Client: The target is the regulatory protein RecX from Bacteroidaceae, possibly just one domain of it: MEINDARVSAARLCSQQERCSSDIIEKLHQWQIPDKDIDRILAFLKKENFLDDRRYATLYVKDKFRINKWGKIKIRYMLRQKQVPEELIEEALNSLSDNDYRETCLQLLRSKIKSIKDTNPLARKAKLLRFASQRGFESEVIYKAMMRLGE

The starting minibinder is: RPPRYSPSEQRLRLRLRVKAFVLHAAATGDPRAIAAASRQYAREYRRAIRNYRQSLSDFDDDDDDDQ

The predicted pose of the binder on its target:
């Protein structure tokens, strides 16, 4: 693929959904674009506001928390795999309301309790902790939510 | 269920779609390629408007011809 075609195609990809730099670099490699031309295309996409890793991280955190009900541990891990700079990841995670974060964890546990059949309090507590931990919530947040539910 | 995009985010998404269309049209200059890109853009634009209207629950079959 020639550089002008790649530039137009990359802009189209960014216009269809929010992308991070690593997503676009991967596509440009698949299109066999030389590394020097990759840098030029990225600079163009950033200048024209098609690509913005800060904006990507903010929307990613918002989407994964609000829709998928992921905790910060899991969201951070996934953004690191996308090679988003650590400063931008933490900025985006810190934009979540602490109250919304705690309330989401509480509601997840409240729903999960209905499916736990164990009567042993330690077994119930272990299952609740495992469930919320697998979604990426911190142990301290989970314990505080369990205390509010009388668990 | 909360909407995926705020109004400002939605406006940015639409603006970027227009910019990508302009880039494609400028790069080709071919009337058939421009027509094809225009049809693709129109489909994507209608989808974005439909998603926004679904969040408001106020509009059926009403395109943006009155905007």
């Amino acid at each position: 693929m020639e550089i002008n075609d790649a530039r137009v195609s990359a802009a189209r990809l960014c216009s269809q959904q929010e992308r991070c730099s690593s997503d676009i670099i991967e596509k440009l490699h698949q299109w066999q674009i030389p590394d020097k031309d990759i840098d030029r295309i990225l600079a163009f996409l950033k200048k024209e506001n098609f690509l913005d890793d800060r904006r990507y991280a903010t929307l990613y955190v918002k989407d994964k928390f609000r829709i998928n009900k992921w905790g910060k541990i899991k969201i951070r891990y996934m953004l690191r795999q996308k090679q988003v700079p650590e400063e931008l990841i933490e900025e985006a995670l810190n934009s979540l309301s602490d109250n919304d974060y705690r309330e989401t964890c509480l509601q997840l546990l409240r729903s999960k309790i209905k499916s736990i059949k164990d009567t042993n309090p330690l077994a119930r507590k272990a299952k609740l902790l495992r469930f919320a931990s697998q979604r990426g919530f911190e142990s301290e947040v989970i314990y505080k939510a369990m205390m509010r539910l009388g668990e | 269920r909360p909407p995926r995009y705020s109004p400002s985010e939605q406006r940015l998404r639409l603006r970027l779609r227009v910019k990508a269309f302009v880039l494609h049209a400028a790069a080709t200059g071919d009337p058939r390629a421009i027509a094809a890109a225009s049809r693709q853009y129109a489909r994507e634009y209608r989808r974005a408007i439909r998603n926004y209207r679904q969040s408001l629950s106020d509009f059926d079959d009403d395109d943006d011809d009155d905007q």

Nothing here has been measured, and every structure and effect on binding is a model's prediction.

The first design combines L12Y and K19W. What happens?

Consultant: The binder's Leu12 rests against target Arg55, while Lys19 lies on target Phe50 and holds Glu48 through a salt bridge and a backbone hydrogen bond. The design comes out far behind in the prediction. Tyr12 adds hydrogen bonds to target Asn49 and Arg55, and Trp19 still reaches Glu48 and Phe50, but the salt bridge is gone. That loss may matter, though either mutation could be responsible.

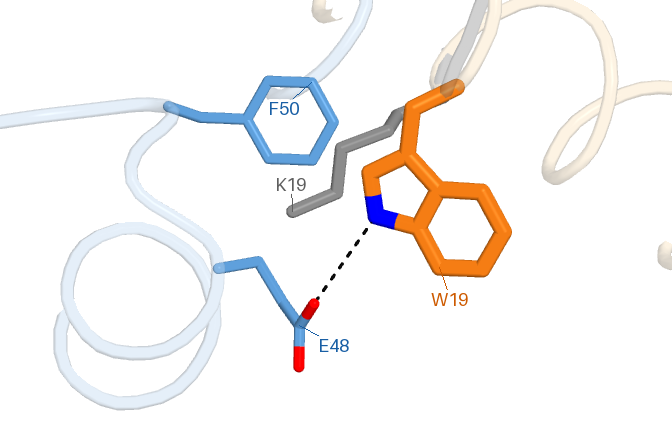
K19W beside target Glu48 and Phe50, with the old side chain gray, the new one orange and target residues blue. These views use one predicted model apiece and draw its polar contacts as dashes; some don't hold up in repeat predictions, and the text doesn't count them.

Client: What about R13E with A27N?

Consultant: Binder Arg13 forms a salt bridge with target Glu18, hydrogen-bonds to the backbone of Cys14 and Ser15, and touches Gln17. Ala27 only grazes target Val8. This pair underperforms badly in silico, with no reliable placement on the target. Glu13 would face Glu18 with a like charge, a plausible but unisolated cause.

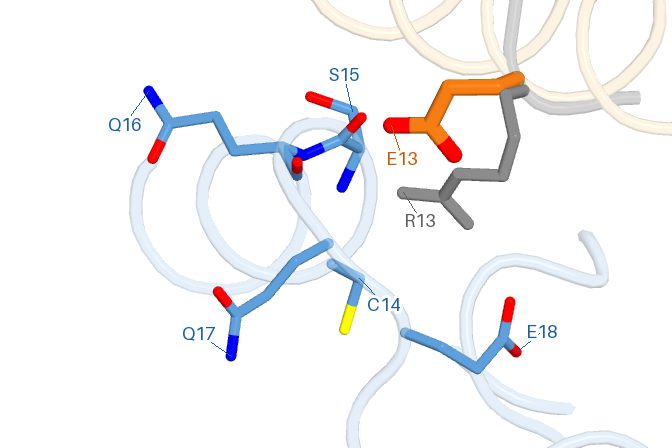
R13E overlaid on the earlier pose, near target Cys14, Ser15 and Glu18.

Client: And R13N with A27L?

Consultant: These replace the same arginine at target Glu18 and alanine near Val8. The prediction puts the design far behind. Leu27 settles against Val8, but Asn13 merely brushes Ser15 and Glu18. The added packing probably cannot replace arginine's reach and charge.

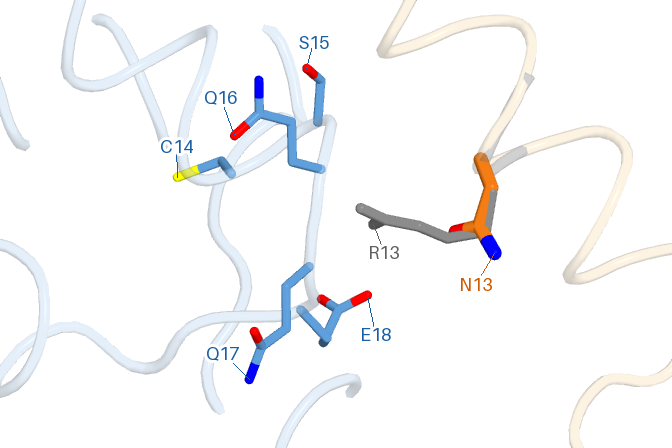
R13N near target Cys14, Ser15 and Glu18.

Client: How does E9N do?

Consultant: The binder's Glu9 lies against target Leu59 and forms a salt bridge with Lys62. The design outperforms the start in silico and becomes the baseline. Asn9 hydrogen-bonds to target Glu18 instead, and binder Arg13 shifts its packing from Gln17 to Glu18, giving up its bond to Ser15. A neutral amide may suit the neighborhood of acidic Glu18 better than another acid.

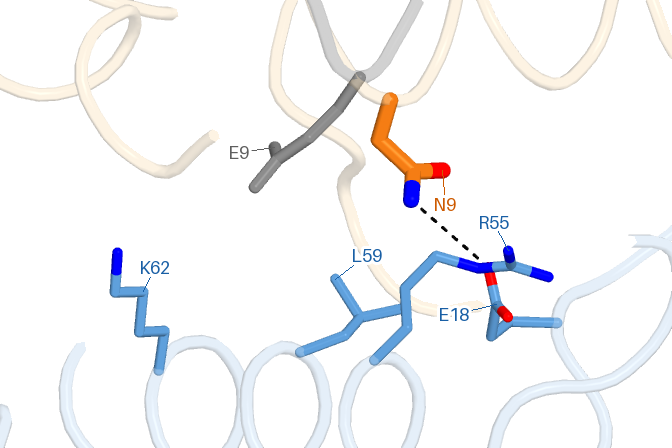
E9N among target Glu18, Arg55, Leu59 and Lys62.

Client: What do R17Y and L23E do on that baseline?

Consultant: Binder Arg17 leans on target Ser15 and Gln16, and Leu23 nestles against target Arg7, Val8 and Phe44. The design falls far behind in the prediction, and its position is uncertain. Placing a charge against Val8 and Phe44 is probably costly, though the bulky tyrosine may contribute.

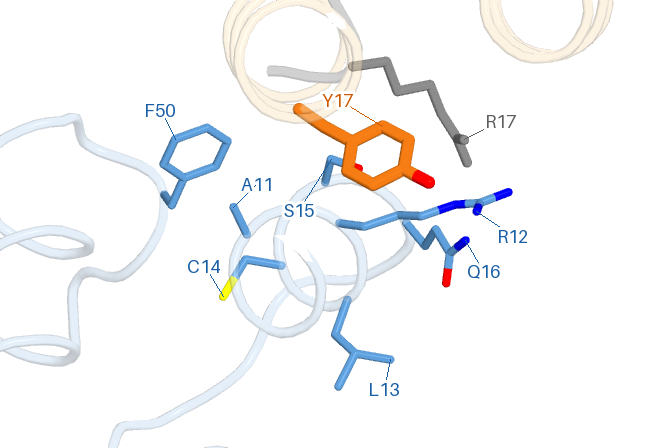
R17Y overlaid on the earlier pose, near target Ser15 and Gln16.

Client: What about Q40E, on the binder's second helix?

Consultant: Gln40 sits against target Arg12. In silico, the mutation underperforms by a wide margin. Although an acid might seem a natural partner for arginine, Glu40 makes no lasting contact. Binder Tyr41 and Glu44 also let go of Arg12, and Asn9 loses target Glu18. Another negative charge one turn from Glu44 may unsettle this patch.

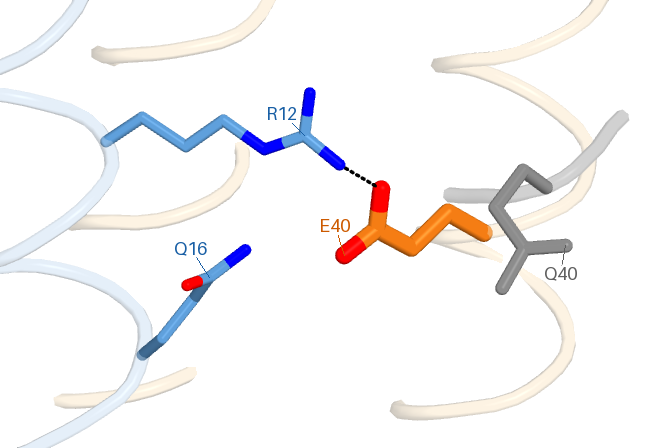
Q40E near target Arg12 and Gln16, with the old binder overlaid on the new pose.

Client: And L16Y with Y41K?

Consultant: The binder's Leu16 fits against target Ser15 and Phe50, and Tyr41 against target Arg12. This design comes out well behind in the prediction, with no dependable binding arrangement. Tyrosine may crowd the leucine's site and lysine may repel Arg12, but their effects cannot be separated.

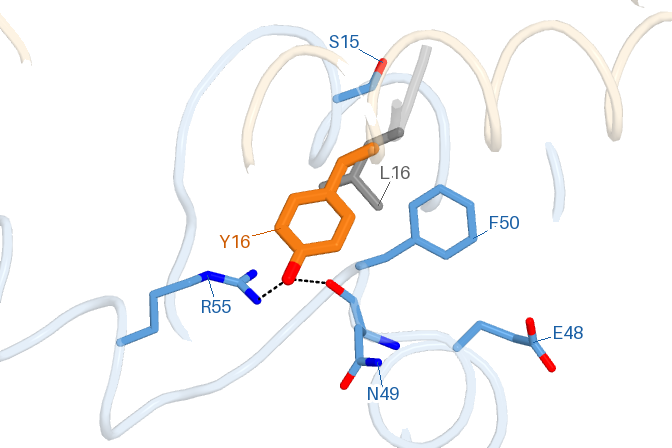
L16Y near target Ser15, Asn49 and Phe50.

Client: How does L56R fare?

Consultant: Leu56, on the binder's second helix, has no consistent contact with the target. The mutation underperforms heavily in silico. Arg56 makes no stable contact either, yet binder Asn9 loses target Glu18, and Tyr41 and Glu44 lose target Arg12. The local contacts do not explain these distant changes.

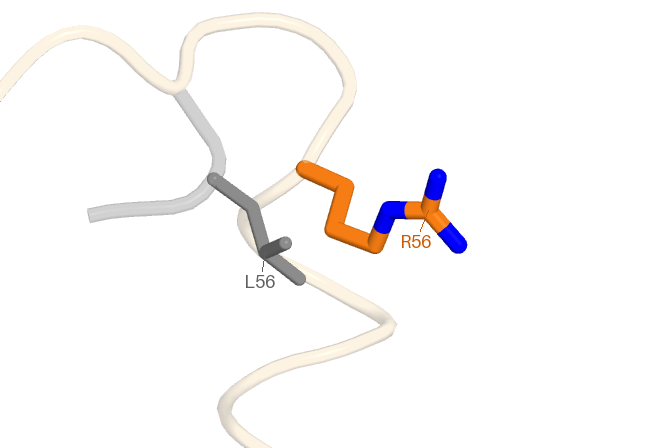
L56R, with no target residue close enough to draw.

Client: What if L56I is paired with D63G?

Consultant: Leu56 is off the interface, and the binder's Asp63, in its acidic tail, just skims target Arg66. The pair lands far behind in the prediction. Neither new residue engages the target, and the same links to Glu18 and Arg12 disappear. Leucine might support the binder's own fold, but the cause remains unclear.

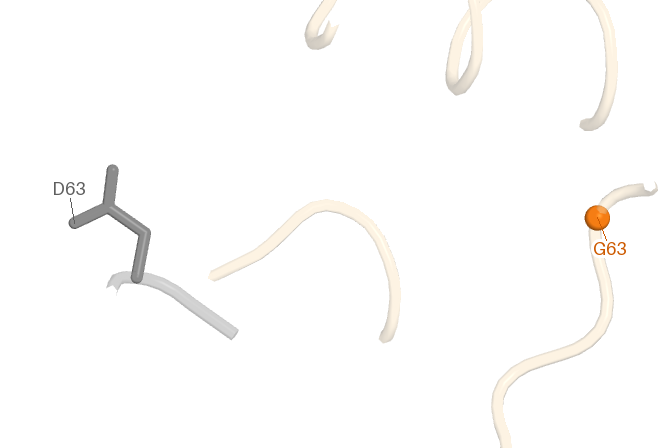
D63G, with the old binder overlaid on the new pose and no target residue close enough to draw.

Client: And R17I with D63G?

Consultant: Binder Arg17 rests on target Ser15 and Gln16, and binder Asp63 has only its glancing contact with Arg66. This design comes out ahead in the prediction, so both mutations join E9N in the baseline. Ile17 packs against Ser15, Gly63 stays clear of the target, and Asn9 loses its bond to Glu18. A compact, uncharged side chain may suit the Ser15 surface, but neither mutation can take sole credit.

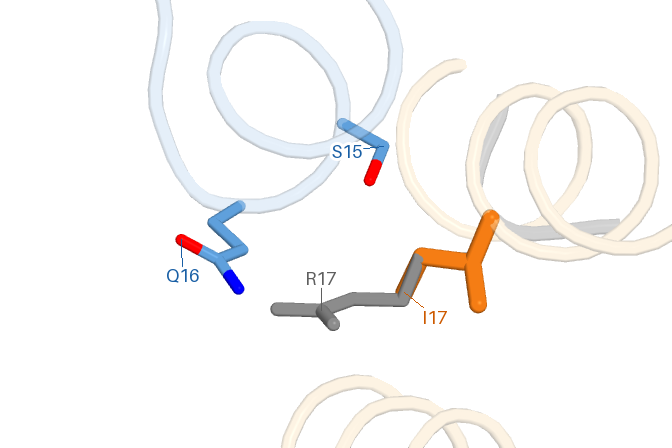
R17I beside target Ser15 and Gln16.

Client: What happens with K19P and H24M?

Consultant: The binder's Lys19 grips target Glu48 and lies on Phe50, while His24 touches target Val8. The design underperforms severely in silico and has no trustworthy placement. Proline removes the charge and probably distorts the first helix, which leaves methionine's effect unknown.

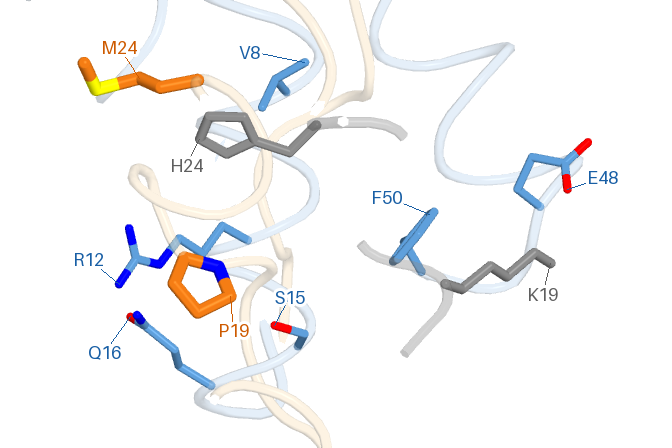
K19P and H24M overlaid on the earlier pose, near target Val8, Glu48 and Phe50.

Client: What about K19F alone?

Consultant: It replaces that same lysine at target Glu48 and Phe50. In the prediction, it comes out far behind. Phe19 finds no steady partner, the binder shifts, and its Tyr5 loses a hydrogen bond to the backbone of target Glu18. This single mutation suggests that a hydrophobic ring cannot substitute for lysine's charged pairing with Glu48.

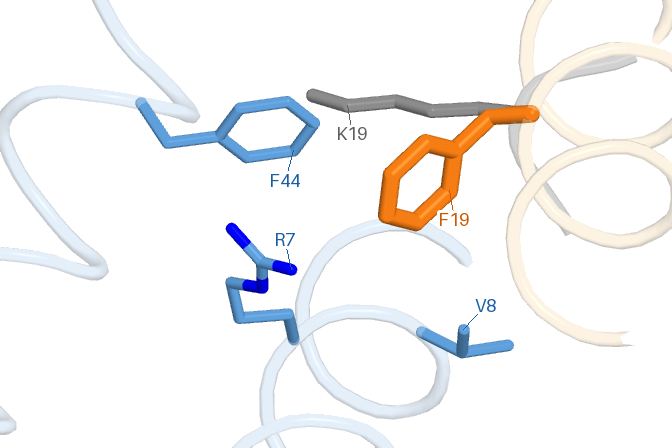
K19F with target Arg7, Val8 and Phe44, the old binder overlaid on the new pose.

Client: How does L16H do?

Consultant: Binder Leu16 packs against target Ser15 and Phe50. The mutation underperforms the baseline in silico. His16 keeps both contacts and adds a hydrogen bond to the backbone of target Asn49. That bond probably does not repay the cost of putting a polar ring where leucine meets Phe50.

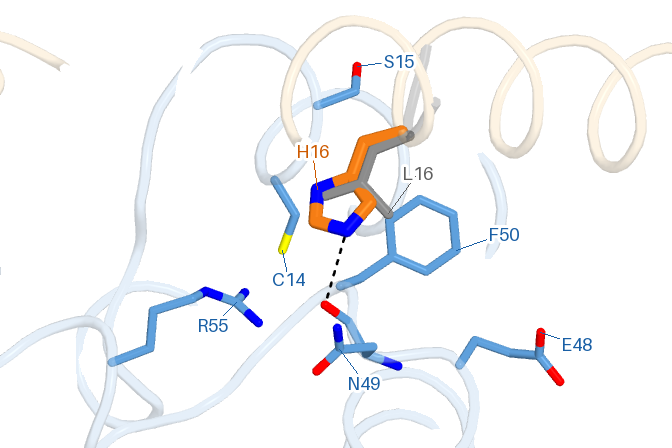
L16H near target Ser15, Asn49 and Phe50.

Client: And L16Y with K19I?

Consultant: Both original residues touch target Phe50, with Leu16 also meeting Ser15 and Lys19 holding Glu48. The prediction places this design far behind, without a convincing position on the target. Isoleucine cannot form the salt bridge, and tyrosine may fit poorly. Either could account for the result.

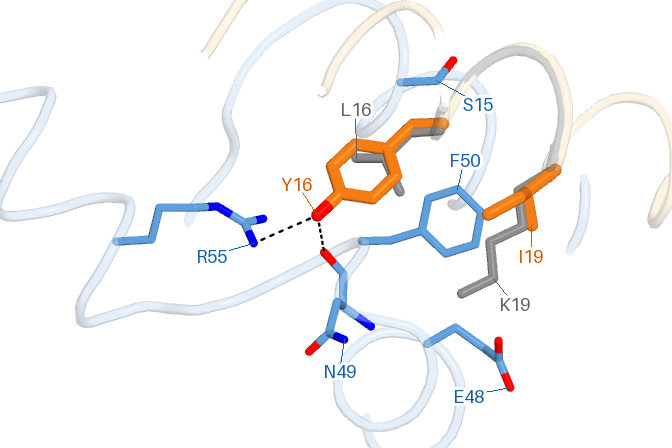
L16Y and K19I near target Ser15, Glu48 and Phe50.

Client: What about R4W with L16F?

Consultant: Arg4, in the binder's opening loop, rests on target Ile67 and uses its backbone to hydrogen-bond to target Asp63. Leu16 sits at Ser15 and Phe50. Together the mutations underperform greatly in silico. Phe16 extends its contacts to target Asn49 and Arg55, but Trp4 disengages and the binder moves. Its Tyr5 loses target Glu18 and Leu59, and Glu44 loses its bond to Gln16. Either ring might be forcing the shift.

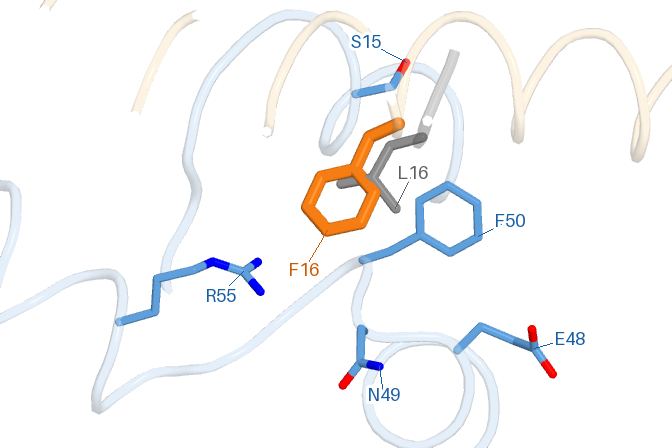
L16F among target Ser15, Asn49, Phe50 and Arg55.

Client: How does I17H fare?

Consultant: The binder's Ile17 lies against target Ser15. The design comes out a long way behind in the prediction. His17 hardly reaches Ser15, and binder Tyr5 loses its bond to target Glu18. A flat, polar ring seems to cover this spot less well than branched isoleucine.

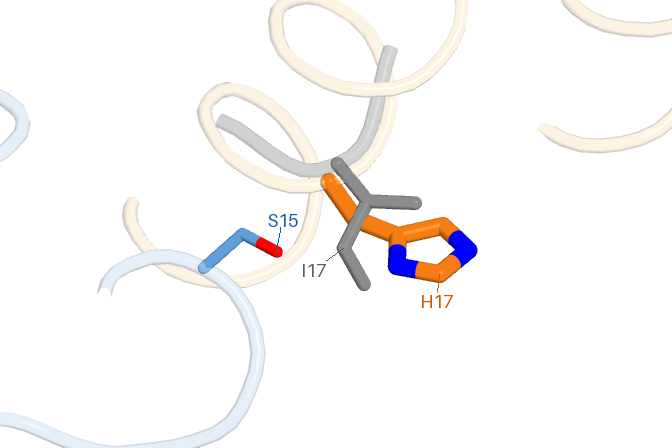
I17H beside target Ser15.

Client: What do P3L and E44D do?

Consultant: Binder Pro3 only brushes target Asp63. Glu44 forms a salt bridge with target Arg12, and both packs against and hydrogen-bonds to Gln16. The pair outperforms the baseline in silico and is carried forward. Leu3 settles against target Tyr56, Leu59, Tyr60 and Asp63, while Asp44 preserves the glutamate's contacts. Binder Pro2 gains target Gln17, and Tyr5 trades Glu18 and Leu59 for Lys62 and a backbone bond to Asp63. Covering a largely hydrophobic patch with leucine is the likelier explanation, though neither mutation appears alone.

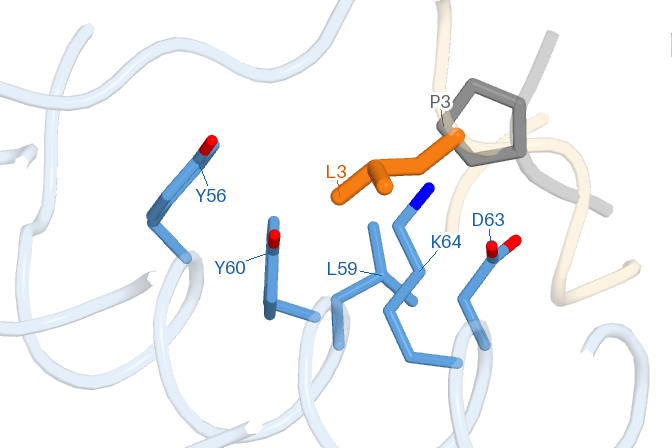
P3L near target Tyr56, Leu59, Tyr60 and Asp63.

Client: What happens with R13A?

Consultant: Binder Arg13 pairs with target Glu18, touches Gln17 and bonds to the Cys14 backbone, although it lies near positively charged Arg55. The mutation comes out behind in the prediction. Ala13 scarcely meets Ser15, and binder Tyr5 swings from target Lys62 and Asp63 back to Glu18 and Leu59. Arginine's interactions apparently outweigh any repulsion from Arg55.

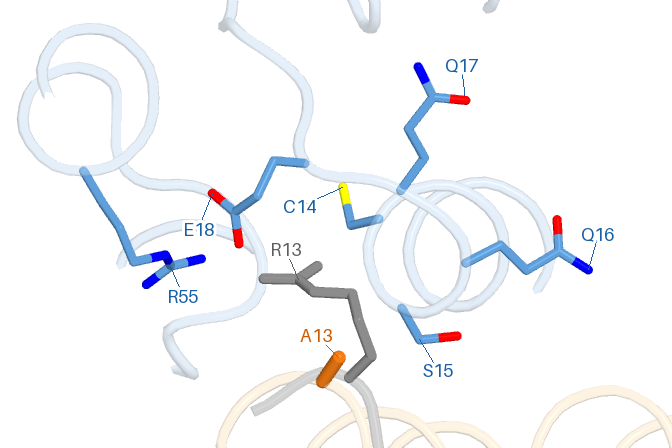
R13A near target Cys14, Gln17, Glu18 and Arg55.

Client: And R13S with Y41W?

Consultant: Arg13 holds target Cys14, Gln17 and Glu18, while binder Tyr41 rests on target Arg12. This design underperforms sharply in silico. Ser13 hydrogen-bonds to the backbone of target Ser15 but offers no salt bridge, and Trp41 has no lasting contact. Binder Tyr5 again leaves Lys62 and Asp63, moving to Gln17 and Glu18. Losses at both mutated sites probably contribute.

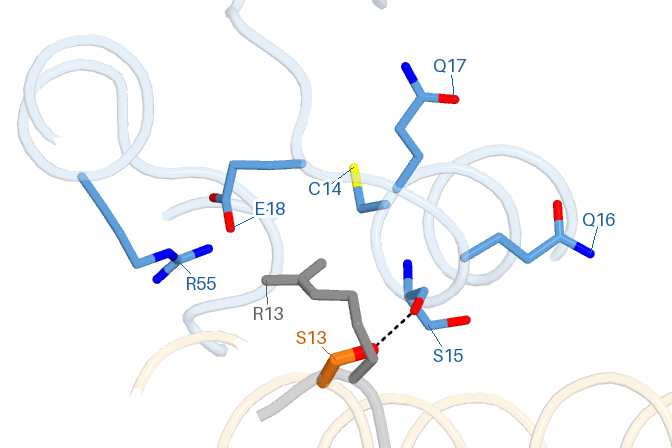
R13S near target Cys14, Ser15 and Glu18.

Client: Which design is best overall?

Consultant: The one carrying P3L, E9N, R17I, E44D and D63G. It comes out far ahead of the start in the prediction, and its interface is modelled with confidence.

Its sequence is: RPLRYSPSNQRLRLRLIVKAFVLHAAATGDPRAIAAASRQYARDYRRAIRNYRQSLSDFDDDGDDDQ

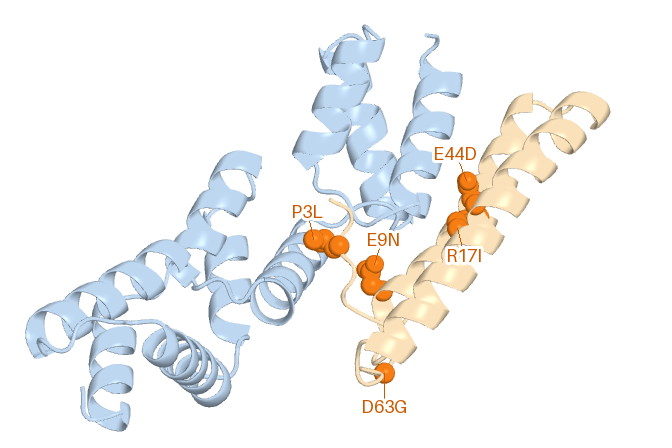
The final complex, with the target pale blue, the binder pale orange and side chains that differ from the start as orange spheres.

Client: So what does this target want from a binder?

Consultant: The predictions favor long, positive side chains at two places on the binder's first helix: Arg13 for target Glu18 and the Cys14 backbone, and Lys19 for target Glu48. Around them, they favor aliphatic packing, with Leu16 on Ser15 and Phe50, Ile17 on Ser15, and Leu23 on Val8 and Phe44. At position 9, neutral asparagine is preferred to glutamate, although its bond to Glu18 comes and goes.

In the opening loop, the best design places Leu3 on the target's Tyr56, Leu59 and Tyr60, while the backbones of Arg4 and Tyr5 bond to target Asp63. On the second helix, Gln40 and Tyr41 pack against target Arg12, and an acid at position 44 links Arg12 and Gln16.

The predictions argue against removing the positive charge at binder position 13 or 19, putting rings at 16 or 17, adding an acid at 40, or replacing Leu56 despite its distance from the target. Some of that evidence comes from paired mutations, as does the caution against a charge at 23. An extra hydrogen bond or broader contact does not by itself mean better predicted binding, especially when it costs an existing salt bridge or a good hydrophobic fit.